Designing a minibinder against a bacterial gliding motility protein

The target is a bacterial gliding motility protein, or possibly one domain of it. Its binding site is a largely nonpolar helical surface, bordered by strands and by loops carrying charged residues.

Target sequence: MKYTLAHEQLNGIEEVLQKDLMELGVHCVVLIDMAGNIIADLDNGEMGHDVYTLAALAAGNFGAISAMAKIIGEDEFSLLFHKGKRENIHFSKVMNDFLLVTIFGKETSLGFLRLKVAESIGKMEKILGP

The starting binder has 66 residues and meets the site with two helices and their connecting loop: GPLKFTPREREIVALFEGFIAFLEAAIEAAENSPRRDELIVSLLRSQLAEVRRLFRKYLAQVRARQ

Computed backbone of the complex, before any changes:
């Protein structure tokens, strides 16, 4: 599925991500469509990761694992957070059309991050549609 | 004794086995990449662990049916 966003929508999305998430101190946020195309990406200037490879793996594998869980009657909830050695990754859906990927360090509380992500999603959904 | 699978169950087993093999290959590629990214490797390993957990649960469901 292919999505085309207006320039103003993209600017608004980036402003939300900057204010709600980057100012929280997360290292990187990426908004992708379900095909793995990057819609927006912001980082703190210290990223050492291949964002394009990460986005493709996040979108493809997240979708496949979610489908497998549903086939056997399991909740996909456990796939929304990955704890890495130095950094963590949080995944959230936006309007079932996008995946928001947030990379953050140990200094950021997962509980507080989830609250700010939920607020950010609400604002982005208003920008993306009715 | 060995599990007996319906045609649908065989398809689901094949799906799990294929994706596990895919993730194992992806991990090997990521681990051997000149630009090895530990976050990507650990994500793939976490995804593989989750798929293996789901597969074990599925096989237990099939076993309980028999």
């Amino acid at each position: 599925m292919k999505y085309t966003l207006a320039h103003e929508q993209l600017n608004g999305i980036e402003e939300v991500l900057q204010k709600d998430l980057m100012e929280l101190g997360v290292h990187c946020v990426v908004l992708i469509d379900m095909a793995g195309n990057i819609i927006a990406d912001l980082d703190n200037g210290e990223m050492g990761h291949d964002v394009y490879t990460l986005a493709a793996l996040a979108a493809g594998n997240f979708g496949a694992i979610s489908a497998m869980a549903k086939i056997i009657g399991e909740d996909e909830f456990s796939l929304l957070f990955h704890k890495g050695k130095r950094e963590n990754i949080h995944f959230s859906k936006v309007m079932n059309d996008f995946l928001l990927v947030t990379i953050f360090g140990k200094e950021t509380s997962l509980g507080f991050l989830r609250l700010k992500v939920a607020e950010s999603i609400g604002k982005m959904e208003k920008i993306l549609g009715p | 004794g060995p599990l007996k699978f319906t045609p649908r169950e065989r398809e689901i087993v094949a799906l799990f086995e294929g994706f596990i093999a895919f993730l194992e290959a992806a991990i090997e590629a990521a681990e051997n990449s000149p630009r090895r990214d530990e976050l990507i490797v650990s994500l793939l390993r976490s995804q593989l662990a989750e798929v293996r957990r789901l597969f074990r649960k599925y096989l237990a469901q099939v076993r309980a049916r028999q």

Each variant is made from the best design so far, the incumbent, and compared with it. All structures and binding changes are computed, not measured.

Problem: Is arginine in place of binder Leu54 tolerated without loss of affinity?

Solution: No, predicted affinity falls sharply. Leucine, on the second helix, rests against target Ala69, Ile72 and Glu74. The arginine variant cannot be placed reliably, perhaps because a charge suits this mostly nonpolar patch poorly.

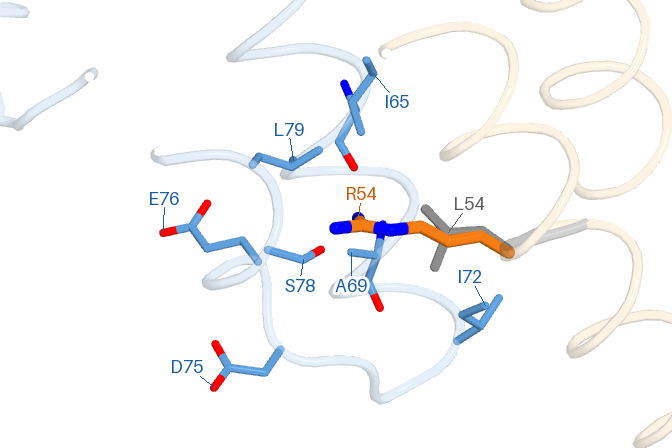
Arginine (orange) in place of binder Leu54 (gray), overlaid on the earlier pose, with target residues including Ala69 and Ile72 in blue. Dashes in these pictures mark polar contacts in a single prediction; the text follows the consensus of the predictions, so the two can differ.

Problem: Does histidine in place of binder Glu50 strengthen the hold on the target?

Solution: No, modelled binding gets much weaker. This second-helix glutamate hydrogen-bonds to target Ser78 and touches Leu79. Histidine may be unable to do the same, though there is no dependable pose to confirm it.

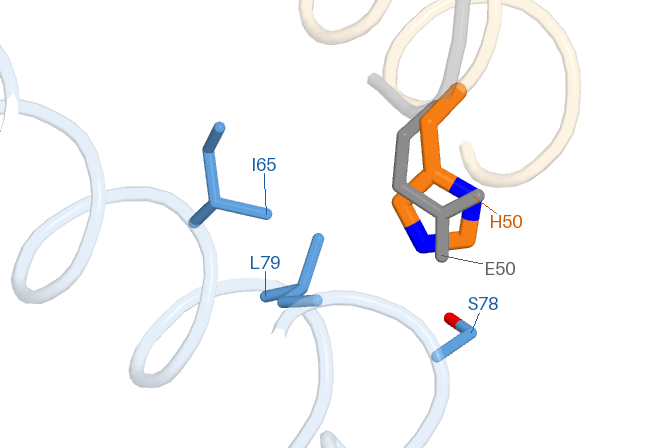
Histidine in place of binder Glu50, overlaid on the earlier pose near target Ser78 and Leu79.

Problem: Does asparagine in place of binder Asp37 leave affinity intact?

Solution: No, predicted affinity drops. The loop aspartate hydrogen-bonds to target His49, whereas asparagine only grazes target Asp50. Binder Leu43 also loses its backbone hydrogen bond to target His82, suggesting that the charged residue helps seat this region.

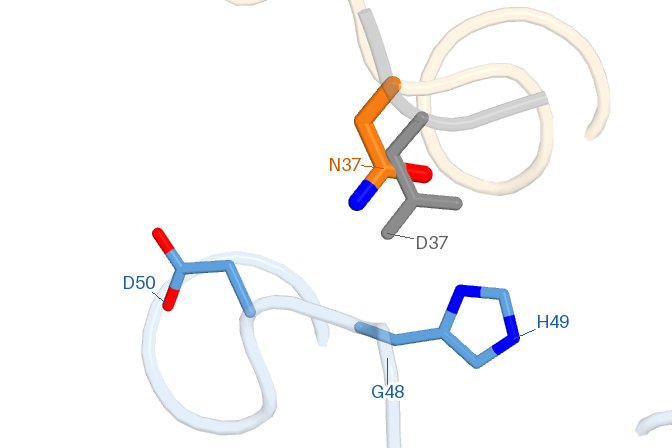
Asparagine in place of binder Asp37, near target His49 and Asp50.

Problem: Is the variant with isoleucine in place of binder Gln47 and phenylalanine in place of Leu54 an improvement over the incumbent?

Solution: No, it is a predicted step backward. Phenylalanine adds contact with target Ile65 and Met68, but isoleucine cannot keep glutamine's hydrogen bond to target Asn61. That loss may outweigh the extra packing, although neither mutation is tested alone.

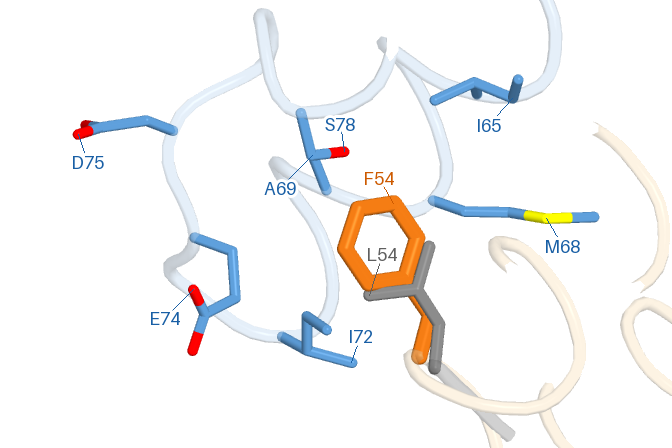
Phenylalanine in place of binder Leu54, near target Ile65, Met68 and Ile72.

Problem: Is there any binding benefit from serine in place of binder Phe22 with tyrosine in place of Leu54?

Solution: Yes, a benefit is predicted, and this variant becomes the incumbent. Tyrosine keeps leucine's partners and also reaches target Ile65 and Met68. On the first helix, Phe22 only brushes target Asn61, and serine makes no lasting contact. Broader packing by tyrosine is plausible as a cause, but the two mutations' effects cannot be separated.

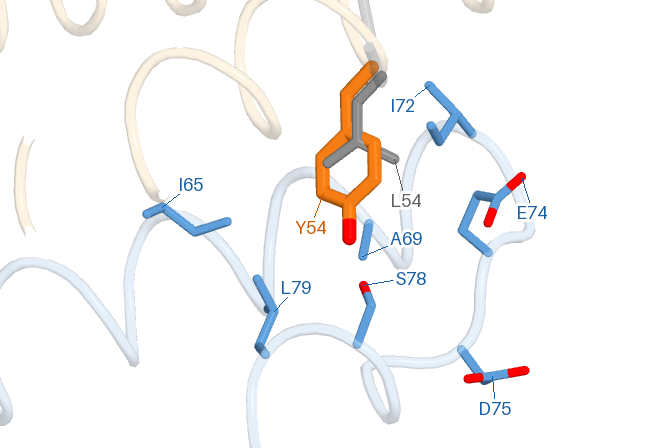
Tyrosine in place of binder Leu54, near target Ile65, Ala69 and Ile72.

Problem: With serine in place of binder Tyr54, does binding go down?

Solution: Yes, computed binding goes down steeply. Tyrosine covers target Ile65, Met68, Ala69, Ile72 and Glu74, while serine scarcely reaches Ile72. The patch appears to need nonpolar bulk, which a hydroxyl alone cannot supply.

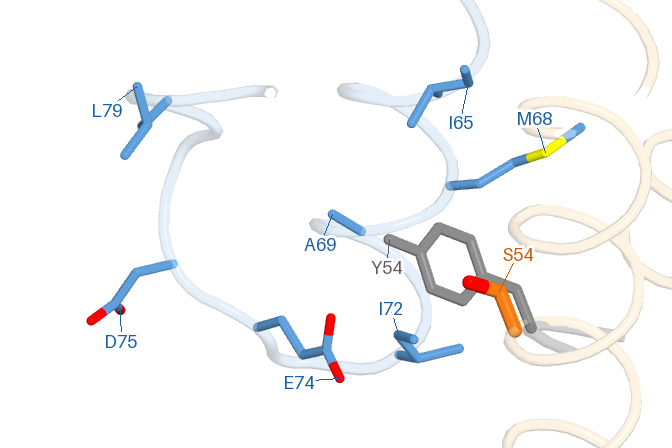
Serine in place of binder Tyr54, near target Ile65, Met68 and Ile72.

Problem: Is phenylalanine in place of binder Leu15 tolerated without loss of affinity?

Solution: Yes, predicted affinity even improves, and the mutation is kept. From the first helix, leucine just skims target Met68 and Ile71. The larger ring lies against both, plus target Ala64 and Ala67, probably burying more nonpolar surface.

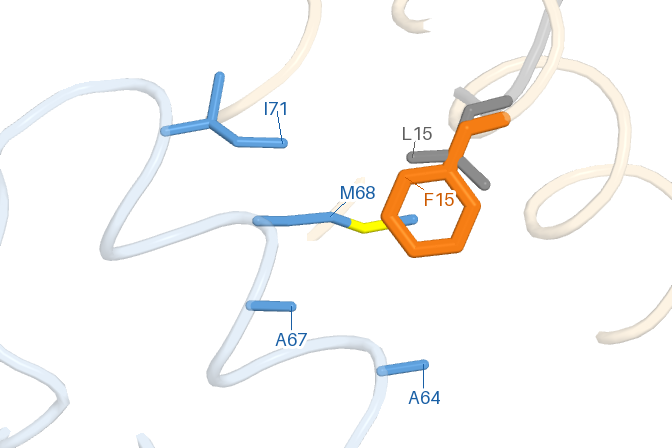
Phenylalanine in place of binder Leu15, near target Ala64, Ala67, Met68 and Ile71.

Problem: Does tryptophan in place of binder Leu43 strengthen the hold on the target?

Solution: Yes, it strengthens modelled binding and is carried forward. Tryptophan retains leucine's contacts with target His82 and Phe91, including the backbone hydrogen bond to His82, and adds the target's Leu54, Leu57, Ala58 and Ile89. Its broad rings seem to fill a pocket between the target's helix and strands.

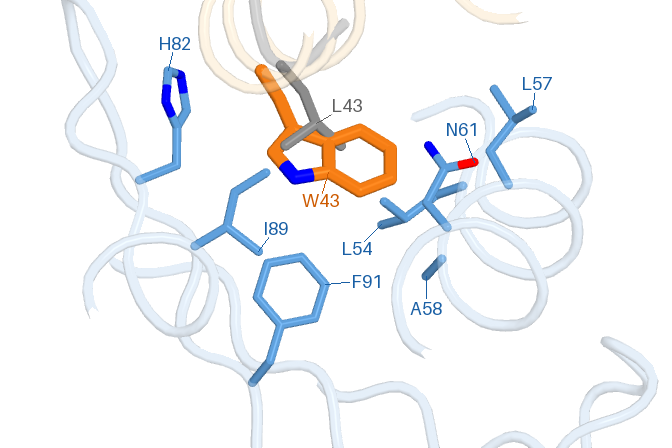
Tryptophan in place of binder Leu43, near target Leu57, His82 and Phe91.

Problem: Does leucine in place of binder Phe19 leave affinity intact?

Solution: No, predicted affinity drops greatly. This first-helix ring spans target Asn61, Ala64, Ile65 and Met68, of which leucine keeps only Ala64. Hydrogen bonds to target Asn61 and Ser78 also disappear, so the ring may support the wider interface.

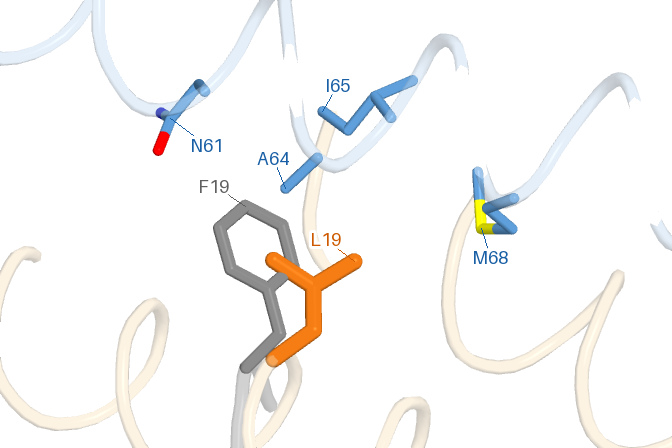
Leucine in place of binder Phe19, near target Asn61, Ala64, Ile65 and Met68.

Problem: Is isoleucine in place of binder Val41 an improvement over the incumbent?

Solution: No, predicted binding is on par, and valine stays. Neither side chain makes sustained target contact from this second-helix position, so the extra carbon presumably has little to offer.

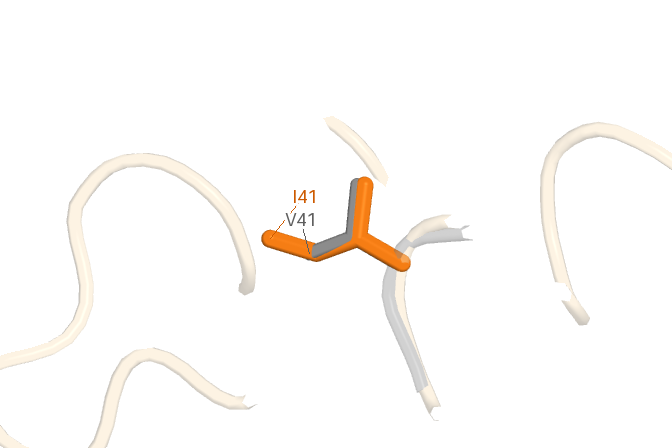
Isoleucine in place of binder Val41, with no target residue close enough to draw.

Problem: Is there any binding benefit from arginine in place of binder Lys57?

Solution: None, it is a predicted liability. Arginine preserves the salt bridge to target Glu74 but gives up lysine's packing against target Ile72, and binder Arg53 loses its own bridge to that glutamate. Shape seems to matter alongside charge.

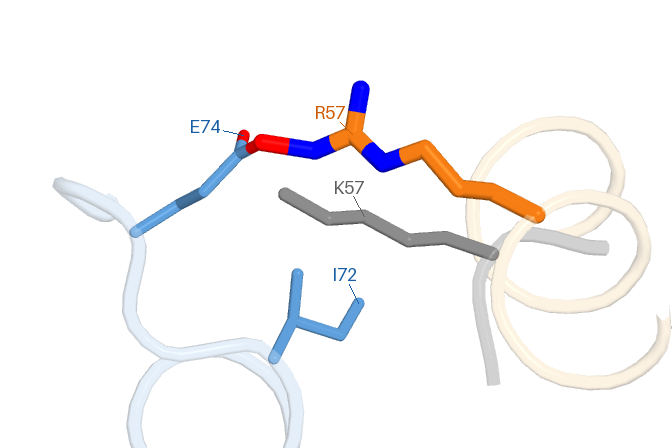
Arginine in place of binder Lys57, near target Ile72 and Glu74.

Problem: With valine in place of binder Ile12, does binding go down?

Solution: Yes, computed binding goes down. Both side chains meet target Ile71 from the first helix, so the contacts do not explain the decline.

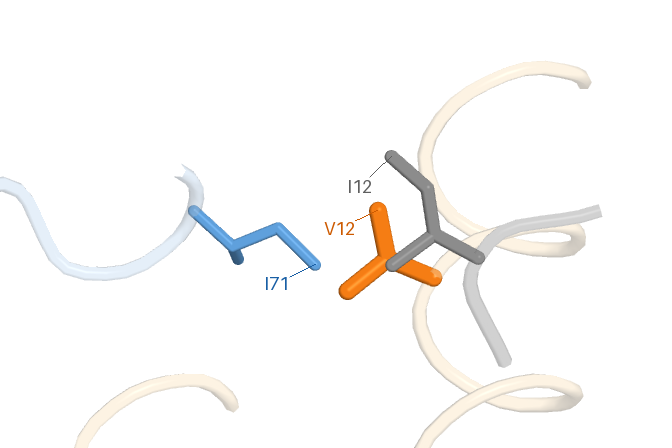
Valine in place of binder Ile12, near target Ile71.

Problem: Is histidine in place of binder Ser22 tolerated without loss of affinity?

Solution: Yes, predicted affinity even improves, giving a new incumbent. Serine has no stable target partner, while the longer histidine hydrogen-bonds to target Asn61. Pairing with this polar residue amid nonpolar neighbours likely explains the gain.

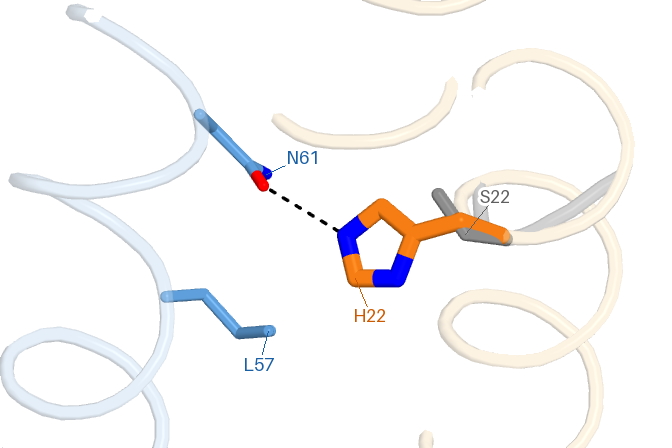
Histidine in place of binder Ser22, near target Leu57 and Asn61.

Problem: Does threonine in place of binder Ser46 strengthen the hold on the target?

Solution: No, modelled binding stays roughly where it was, and serine remains. Either residue only grazes target His82. Elsewhere, new packing against target Leu57 and Leu79 may offset the lost hydrogen bond between binder Glu50 and target Ser78.

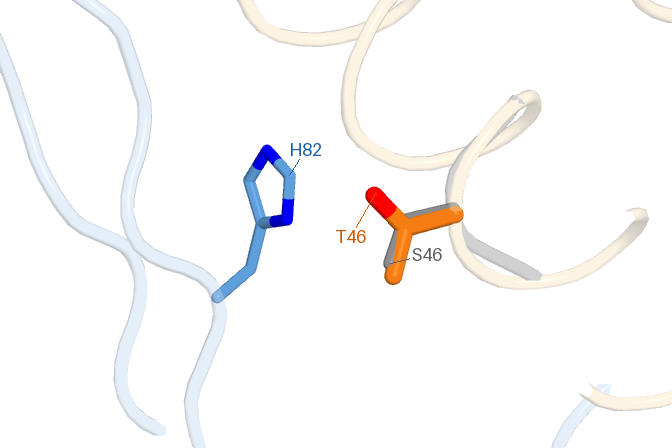
Threonine in place of binder Ser46, near target His82.

Problem: Does alanine in place of binder His22, together with arginine in place of Gln61, leave affinity intact?

Solution: No, predicted affinity drops sharply. Alanine forfeits the hydrogen bond to target Asn61, and binder Gln47 loses that partner too. Late in the second helix, arginine lacks glutamine's bond to the backbone of target Ile72 and only brushes the surface. Either mutation, or both, could be responsible.

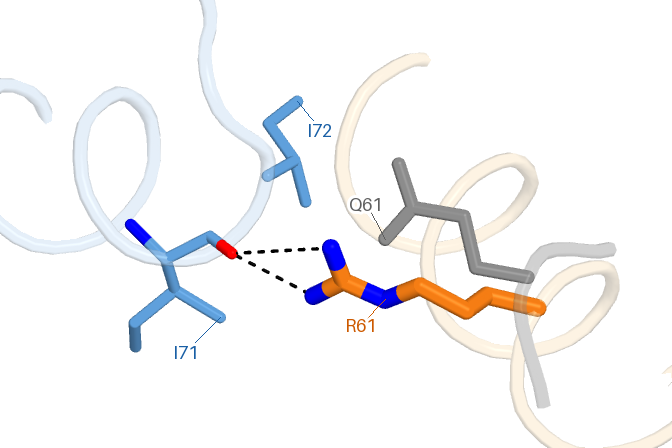
Arginine in place of binder Gln61, near target Ile71 and Ile72.

Problem: Is arginine in place of binder Tyr54 an improvement over the incumbent?

Solution: No, it is predicted to be a large step backward. Tyrosine sits against target Ile65, Met68, Ala69 and Ile72, while arginine again yields no trustworthy pose. The patch probably disfavors a buried charge.

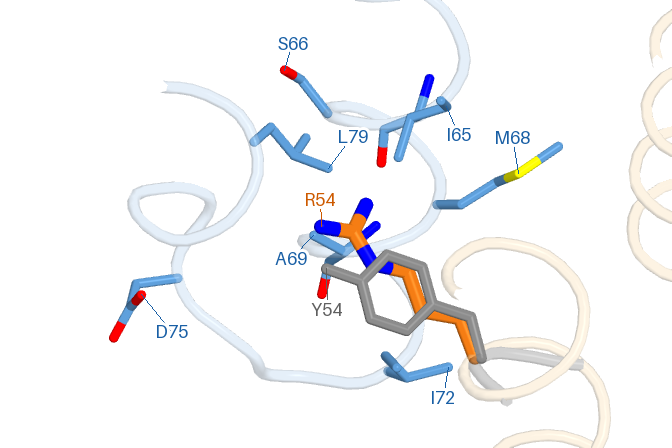
Arginine in place of binder Tyr54, overlaid on the earlier pose near target Ile65, Met68 and Ile72.

Problem: Is there any binding benefit from leucine in place of binder Trp43?

Solution: None, the reversal is a predicted liability. Leucine still meets target His82 and Phe91 but loses the target's Leu54, Leu57, Ala58 and Ile89, supporting the idea that this pocket rewards a larger side chain.

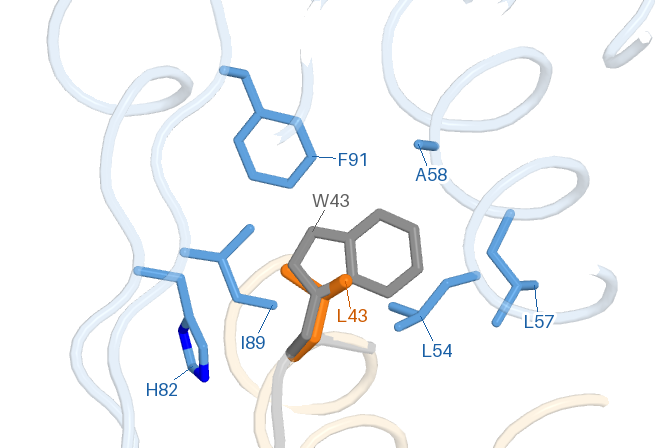
Leucine in place of binder Trp43, near target Leu57, His82 and Phe91.

The best design carries phenylalanine in place of Leu15, histidine in place of Phe22, tryptophan in place of Leu43 and tyrosine in place of Leu54. Its interface is modelled with confidence, and its predicted binding is far better than the starting design's.

Final sequence: GPLKFTPREREIVAFFEGFIAHLEAAIEAAENSPRRDELIVSWLRSQLAEVRRYFRKYLAQVRARQ

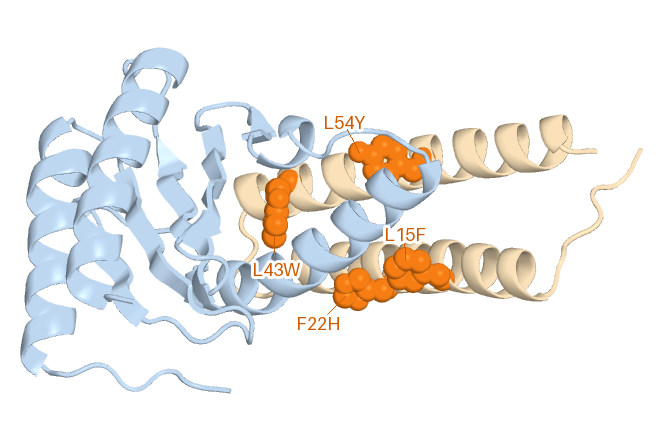
The final complex, with the target pale blue, the binder pale orange and side chains that differ from the start as orange spheres.

Against this target, the predictions favor an aromatic core: binder Phe15, Phe19 and Tyr54 around target Met68, and binder Trp43 between the target's helix and strands. At the edge, they prefer isoleucine to valine at binder position 12.

They also favor well-matched polar partners: binder His22 and Gln47 for target Asn61, binder Asp37 for target His49, binder Glu50 near target Ser78, binder Lys57 for target Glu74, and binder Gln61 for the backbone of target Ile72. The evidence for both glutamines comes from paired mutations and is less certain. In the binder, the predictions argue against shrinking the aromatic residues, placing arginine at 54 or 57, and swapping Asp37 for asparagine or Glu50 for histidine.